# Substitutions in a nanobody against a Flammeovirga DUF4911 protein

The target is a DUF4911 domain-containing protein from Flammeovirga.

Target sequence: MSIYHSLFDLMLGKWMLFHNKNYPSGKILKITTAWIDYLNTYQLSITIQQTEQESTLVRIPLEYDSEDYYIKLLRGSLGVLFDSKEELDEELVSQH

Starting nanobody, numbered sequentially along the chain: EVQLVESGGGLVQAGGSLRLSCVASGITISNRLMAWYRQPPGNERDWVATIYGDLTLYADSVKGRFTVSRDNAKNTLYLQMNSLEPEDTATYYCWDNTKQIWGQGTLVTVSS

Predicted structure:
């Protein structure tokens, strides 16, 4: 089994707070990767649900190699993963 | 008060083995995304290994020689290091993604 499949399964349903504050925080609904010809690299696409009615597709182009994106996820360089909305909300409050 | 405390570092000859421990307090380590990093003298901190649930991943330079594991009953993360090389000399740090915290590190010196 590919390490990519196992990682994405573990992350589905978790709550993400990105280090890049231009990206919304929320529940991870979907994670995909694809080669993007005009960028000449892989793109990591994460669907983030902010509310029951609102979701956003976050697109993160990667430098040079598909391996880099899950190294970034597993190293936590893209953001912080929480098991629940309550944990995420607590962190958001503490940052103010 | 969340803390990570590494131990088990020391001086070892090339080809030897060490097991590092990271004892956590203030959090329960089960199923968390946690990692080992190392900082060689005079260099940047480098990623070594990650554990997330049952998933493990290793830097290419340590793959096949190092094994990350946890003991939930002891709330302890381990790094088993085999076939050590002088290039493995570094201060080793335990890290937790959710709390964004580091331990103080444990020094490993591998002599030729």
């Amino acid at each position: 089994m590919s390490i990519y499949h196992s990682l994405f399964d573990l992350m589905l349903g978790k709550w993400m707070l990105f280090h890049n504050k231009n990206y919304p925080s929320g529940k991870i609904l979907k994670i995909t990767t694809a080669w993007i010809d005009y960028l000449n690299t892989y793109q990591l696409s994460i669907t983030i649900q902010q509310t029951e009615q609102e979701s956003t597709l976050v697109r993160i182009p990667l430098e040079y190699d598909s391996e880099d994106y899950y190294i970034k996820l597993l190293r936590g360089s893209l953001g912080v993963l929480f098991d629940s909305k309550e944990e995420l909300d607590e962190e958001l409050v503490s940052q103010h | 008060e969340v803390q990570l405390v590494e131990s088990g570092g020391g001086l070892v000859q090339a080809g030897g083995s060490l097991r590092l421990s990271c004892v956590a307090s203030g959090i329960t380590i089960s199923n968390r995304l946690m990692a080992w990093y190392r900082q060689p003298p005079g260099n940047e901190r480098d990623w070594v290994a990650t554990i997330y649930g049952d998933l493990t991943l290793y830097a290419d330079s340590v793959k096949g020689r190092f094994t990350v594991s946890r003991d939930n009953a002891k709330n302890t993360l381990y790094l088993q290091m085999n076939s050590l090389e002088p290039e493995d000399t570094a201060t080793y740090y335990c890290w937790d993604n959710t709390k964004q915290i580091w331990g103080q590190g444990t020094l490993v010196t591998v002599s030729s």

Every structure and binding outcome here is a computed prediction, and nothing has been measured.

1. W95D+N97V is predicted to strongly destabilize the complex relative to the starting design, our first reference. In the binder's CDR3 loop, Trp95 rests against target Arg75, and Asn97 hydrogen-bonds to the target backbone at Gly79 and Leu81. Aspartate lacks tryptophan's broad surface and valine's side chain cannot hydrogen-bond, which may explain why no reliable binding arrangement emerges.

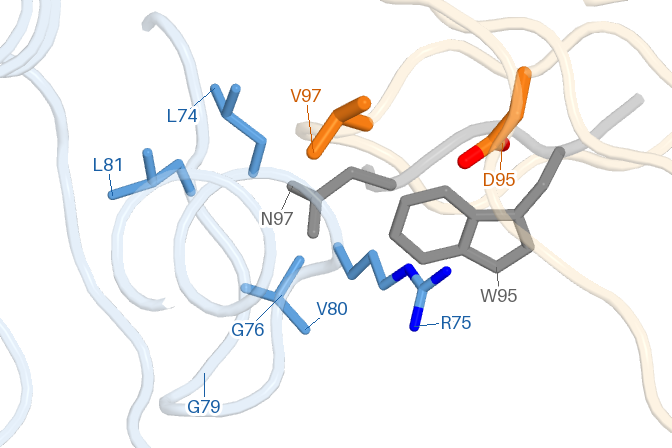
W95D and N97V near target Arg75, Gly79 and Leu81, with old side chains in gray, new ones in orange and target residues in blue. Throughout, dashed lines are the polar contacts of just the one model drawn; the text counts only contacts that most of the models share.

2. With L33V+L55D, the prediction is a large destabilization. Binder Leu33, in CDR1, touches target Leu74, while Leu55, in CDR2, meets target Ile3, Leu7 and Leu10. The variant cannot be placed with confidence, but a charge among those hydrophobic residues is probably costly, and valine shortens the reach at 33.

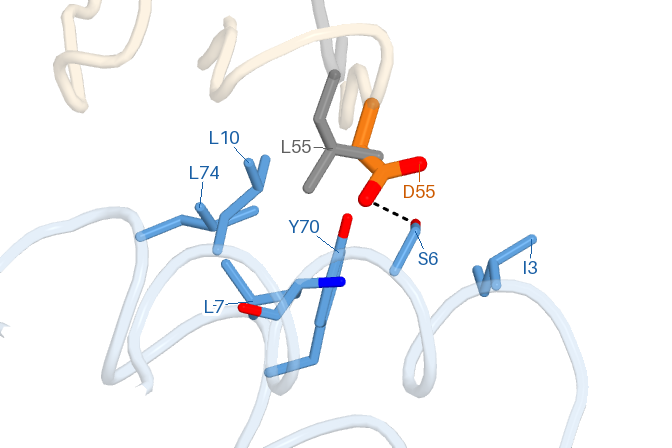
L55D with target Ile3, Leu7 and Leu10.

3. Y52D+L55I+T98D is predicted to destabilize the complex severely. The binder's Tyr52 covers target Leu7, Leu10, Leu74 and Leu81 and bonds to the Leu10 backbone, while its Thr98 lies against target Phe82. Two aspartates seem ill suited to such oily surroundings, although the new contacts are uncertain.

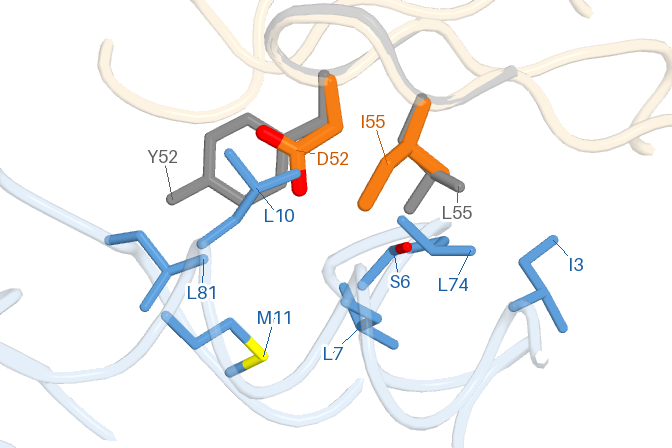
Y52D and L55I, overlaid on the reference pose, near target Leu7, Leu10, Leu74 and Leu81.

4. A much less stable complex is predicted for T50I+L55Y+Q100R. Binder Thr50 hydrogen-bonds to the backbone of target Leu74, which an isoleucine side chain cannot do. Tyrosine may also crowd the helix beside position 55, and arginine adds charge where binder Gln100 meets target Val80. No dependable structure helps to separate these effects.

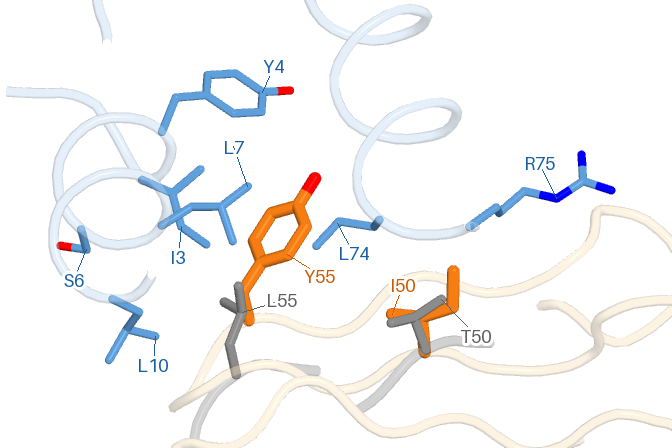
T50I and L55Y among target Ile3, Leu7, Leu10 and Leu74.

5. Y52L+L57V is predicted to stabilize the complex and becomes the reference. Both CDR2 side chains shrink: Leu52 keeps only its packing against target Leu10, and Val57 retains target Ile3 and Leu74 but loses Tyr70. Elsewhere, binder Asn31 gains a backbone hydrogen bond with target Lys14, and framework Trp47 reaches target Ile71. The smaller hydrophobic residues may let the nanobody settle differently, though neither can be credited alone.

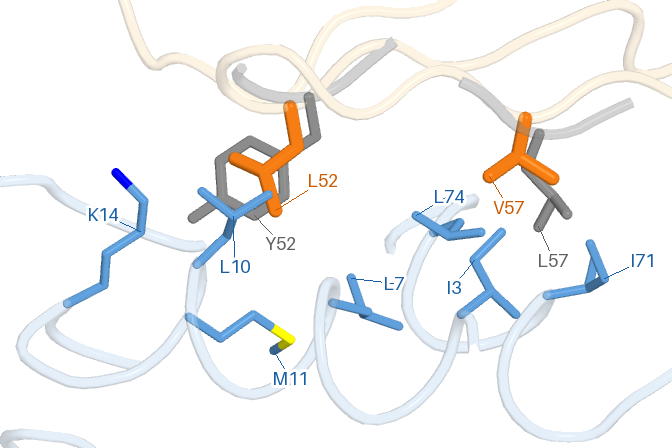
Y52L and L57V with target Ile3, Leu10, Lys14, Ile71 and Leu74.

6. L33K+L52F+T98P brings a steep predicted loss of stability. In the reference, binder Leu33 touches target Leu81, Leu52 touches target Leu10, and Thr98 hydrogen-bonds to the target's Leu81 backbone. The variant has no trustworthy docking position. Proline cannot donate a hydrogen bond and may disturb CDR3's hold on that strand, but the added charge and ring could also matter.

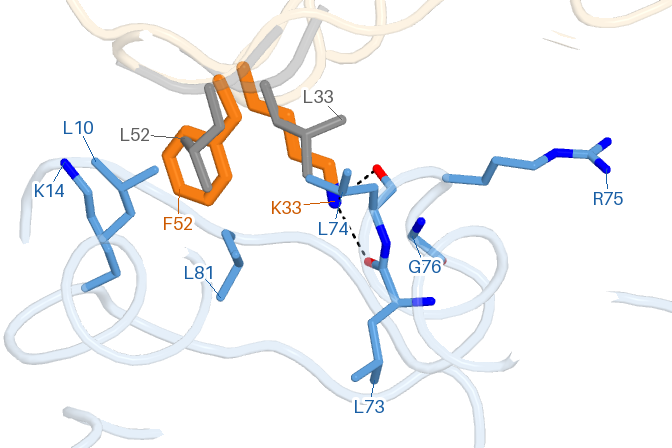
L33K and L52F near target Leu10, Leu74 and Leu81.

7. L33K+L52F+N97Q is predicted to stabilize the complex, and all three substitutions enter the reference. Binder Lys33 hydrogen-bonds to the backbone of target Leu74, and Phe52 spreads across target Leu7, Leu10 and Leu81. Binder Gln97 lies against target Val80 and keeps the backbone bond to Leu81, though not to Gly79. Nearby, binder Leu55 trades target Ile3 for Ser6 and Leu74, Val57 gains target Tyr70, and binder Asn31 and Thr50 lose their hydrogen bonds. Since variant 6 shares the first two substitutions, the difference between these variants lies at positions 97 and 98.

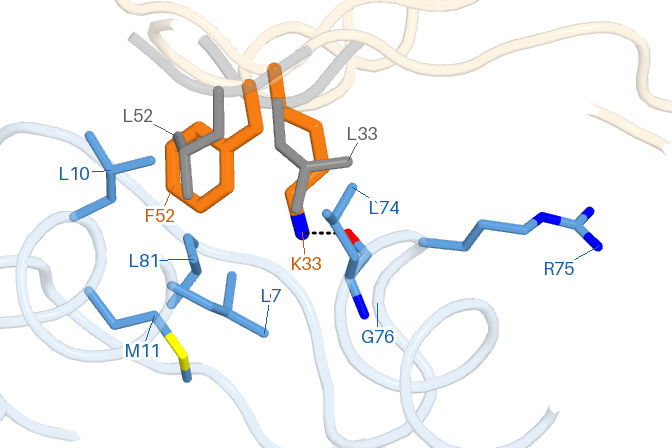
L33K and L52F with target Leu7, Leu10, Leu74 and Leu81.

8. G53Q+V57M+T98V is expected to destabilize the complex greatly. Binder Gly53 only grazes target Leu10, Val57 fits against target Tyr70, Ile71 and Leu74, and Thr98 meets target Phe82. Longer side chains at 53 and 57 might crowd CDR2 against the helices, but the modelled placement is too uncertain to confirm this.

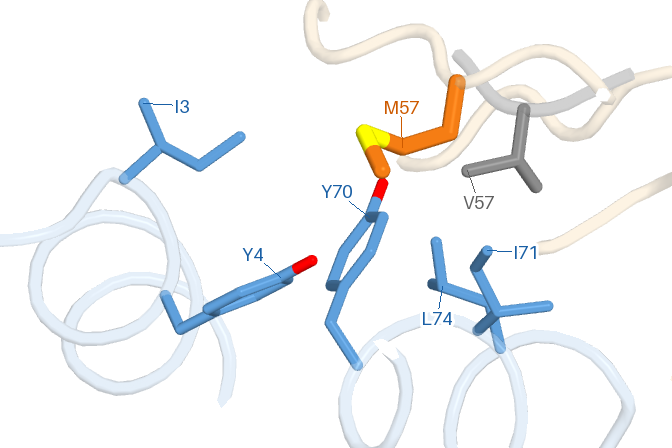
V57M beside target Tyr70, Ile71 and Leu74.

9. T56I+T98P leaves predicted stability about unchanged and is not carried forward. Binder position 56 makes no consistent target contact with either residue. Pro98 only brushes target Leu81, Phe82 and Asp83, where threonine sat against Phe82. Proline may be easier to accept here than in variant 6 because this reference's Thr98 has no steady backbone bond to give up.

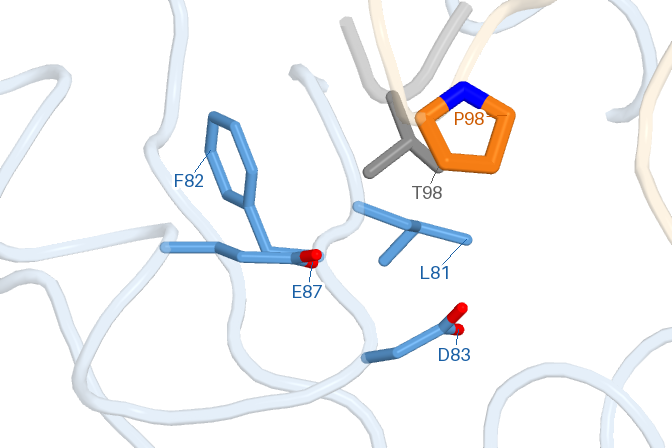
T98P near target Leu81, Phe82 and Asp83.

10. For K33H+F52M, the predicted destabilization is large. Histidine may be too short to reproduce the bond from binder Lys33 to the target's Leu74 backbone. Methionine remains hydrophobic but gives up the flat ring that spans three target leucines. Neither replacement's contacts can be assigned reliably.

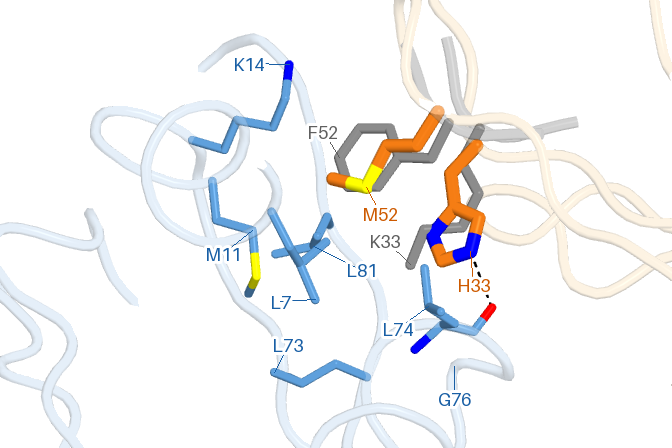
K33H and F52M among target Leu7, Leu74 and Leu81.

11. K33L+Q97N+T98N is predicted to destabilize the complex sharply. Binder Leu33 packs against target Leu74 in place of lysine's hydrogen bond, and Asn97 again bonds to the target backbone at Gly79 and Leu81. Binder Asn98 exchanges packing on target Phe82 for bonds to Glu87 and the Leu81 backbone. The binder's Tyr37 and Thr50 also gain bonds to the target backbone, while its Phe52 gains target Met11 and its Leu55 loses target Ser6. These plausible contacts do not explain the result.

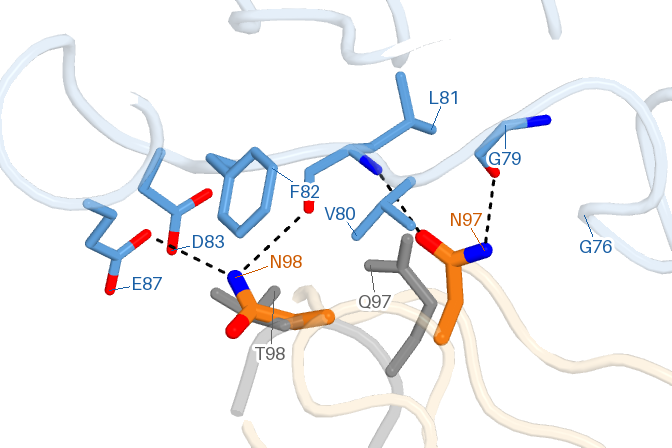
Q97N and T98N with target Gly79, Leu81, Phe82 and Glu87.

12. Predicted stability falls far with F52R+V57Y+Q97T. Arginine brings charge to the target leucines around binder position 52, and tyrosine adds bulk where valine meets the target's Tyr70 helix. Threonine at 97 may fall short of the target's Leu81 backbone. Any of these could account for the lack of a convincing bound structure.

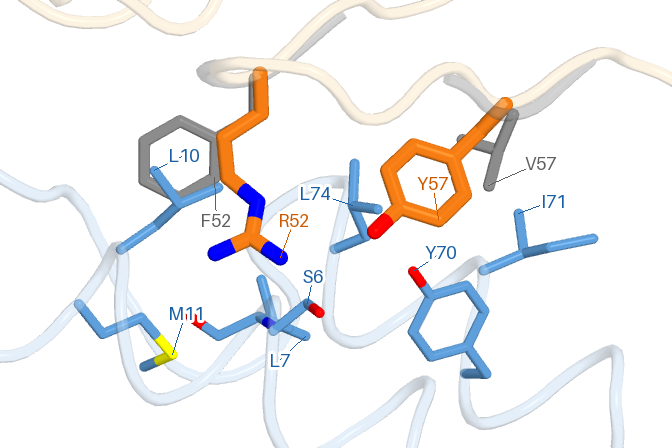
F52R and V57Y, overlaid on the reference pose, near target Leu7, Leu10, Tyr70 and Ile71.

13. F52W+L55F is predicted to leave the complex much less stable. Binder Phe52 and Leu55 already share target Leu7 and Leu10, so enlarging both may overfill the space, even with suitably hydrophobic chemistry. Where the new rings would sit remains unclear.

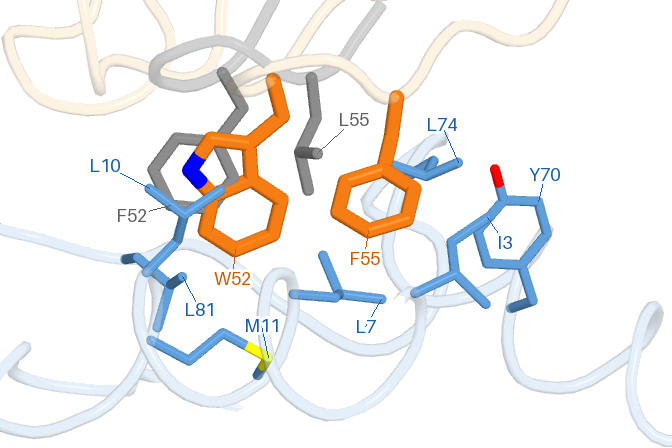
F52W and L55F with target Leu7, Leu10, Leu74 and Leu81.

14. L55V+V57P strongly destabilizes the modelled complex, leaving no well-defined fit. Binder Leu55 bridges target Ser6, Leu7 and Leu10 on one helix and Leu74 on another, a span valine may not manage. Proline at 57 could also distort the binder backbone facing target Tyr70 and Ile71.

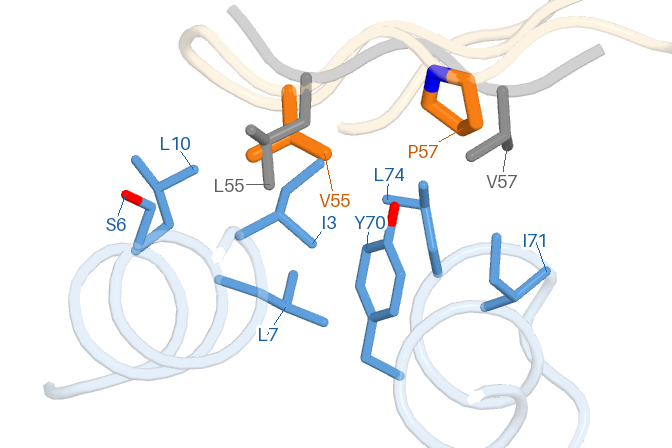
L55V and V57P near target Leu7, Leu10, Tyr70, Ile71 and Leu74.

15. A major destabilization is predicted for F52G+G53R. Glycine removes the binder ring that contacts target Leu7, Leu10 and Leu81, while arginine puts a long, charged chain where Gly53 skims target Leu10. Lost hydrophobic packing is a likely contributor, though the variant's orientation is uncertain.

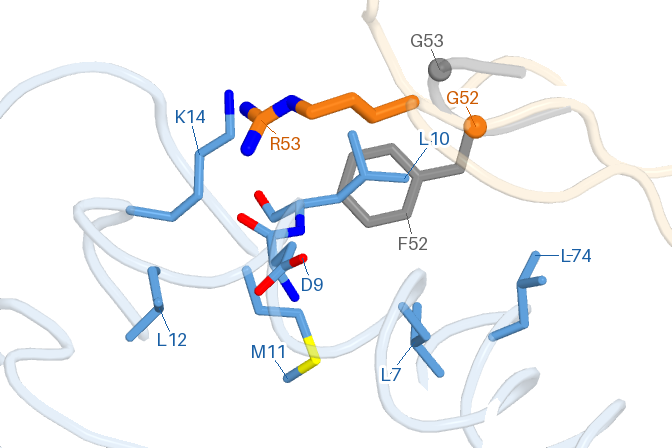
F52G and G53R, overlaid on the reference pose, near target Leu7, Asp9 and Leu10.

16. R32K+T50V+Y58F is predicted to destabilize the complex heavily. Binder Arg32 forms a salt bridge with target Asp83, Thr50 contacts target Leu74, and Tyr58 lightly brushes target Ile71. Lysine keeps the charge but alters its geometry, and the other two substitutions each remove a hydroxyl. Without a reliable structure, the size of the loss from such conservative changes is unexplained.

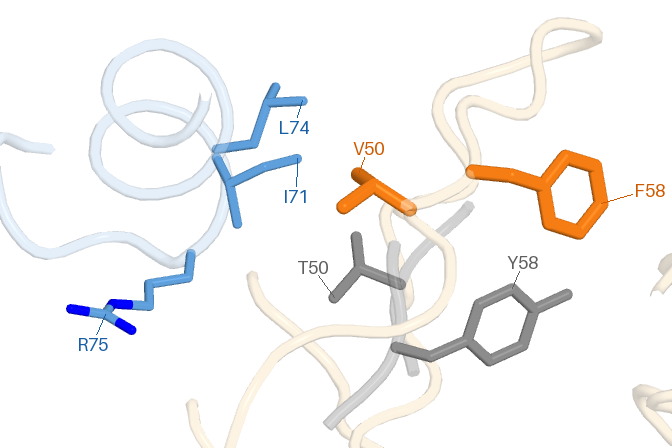
T50V and Y58F beside target Ile71, Leu74 and Arg75.

17. With T50A+Y58Q+Q97N, the complex is expected to be far less stable. Alanine offers target Leu74 less surface, glutamine removes a ring near target Ile71, and asparagine shortens the reach toward target Val80. The new contacts are unresolved. Q97N also appears in variant 11, hinting that this reference prefers glutamine, although neither variant isolates it.

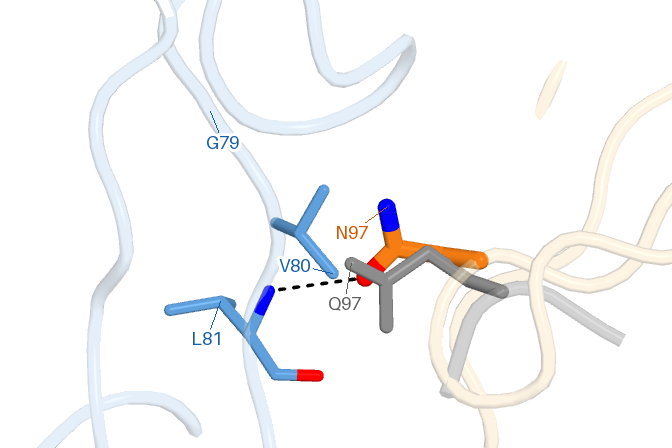
Q97N with target Gly79, Val80 and Leu81.

18. T50P+F52L is predicted to destabilize the complex severely, and the reference stays. Leucine may cover less of target Leu7, Leu10 and Leu81 than phenylalanine does, yet it is accepted at 52 in variant 5. Suspicion therefore leans toward proline, which could distort the start of CDR2 beside target Leu74, though no confident structure shows this.

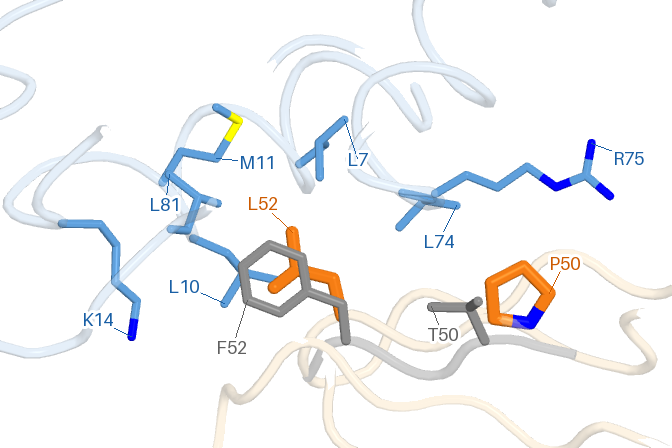
T50P and F52L among target Leu7, Leu10, Leu74 and Leu81.

The best design is variant 7, which carries L33K+Y52F+L57V+N97Q relative to the start. It is predicted to form a far more stable complex than the starting nanobody, with moderate confidence in its interface.

Final sequence: EVQLVESGGGLVQAGGSLRLSCVASGITISNRKMAWYRQPPGNERDWVATIFGDLTVYADSVKGRFTVSRDNAKNTLYLQMNSLEPEDTATYYCWDQTKQIWGQGTLVTVSS

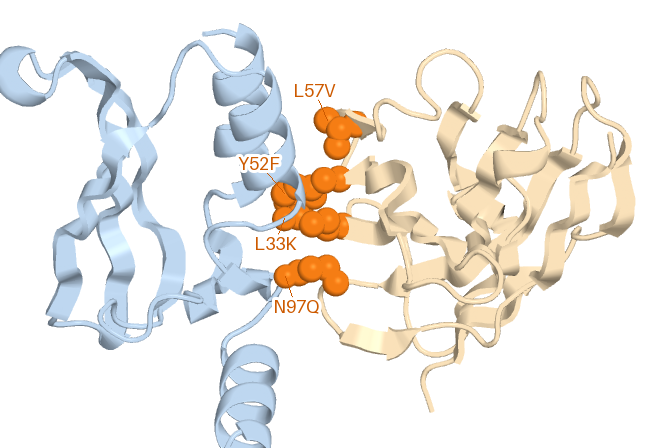
The whole final complex, with the target in pale blue, the binder in pale orange and side chains that differ from the start as orange spheres.

The predictions favor a binder that covers the target's leucine-rich helices with closely sized hydrophobic side chains. CDR2 supplies most of them: Phe52 on target Leu7, Leu10 and the strand residue Leu81, Leu55 bridging the helices, and a compact Val57 on target Tyr70, Ile71 and Leu74. Binder Thr50 and Trp47 extend this packing across target Ile71, Leu74 and Arg75.

Around that patch, the favored side chains are long and polar. Binder Lys33 and Gln97 reach the target backbone at Leu74 and Leu81, while binder Arg32 and Lys63 pair with target Asp83 and Glu67. Binder Thr98 rests on target Phe82, and its tolerance for change seems to depend on its neighbors.

The predictions argue against charges at binder positions 52 and 55, extra bulk at 55 and 57, proline at 57, and replacing Thr50, though each warning comes from combined substitutions. They also discourage judging a design by hydrogen bonds alone, since a variant can gain them and still be predicted to bind much more weakly.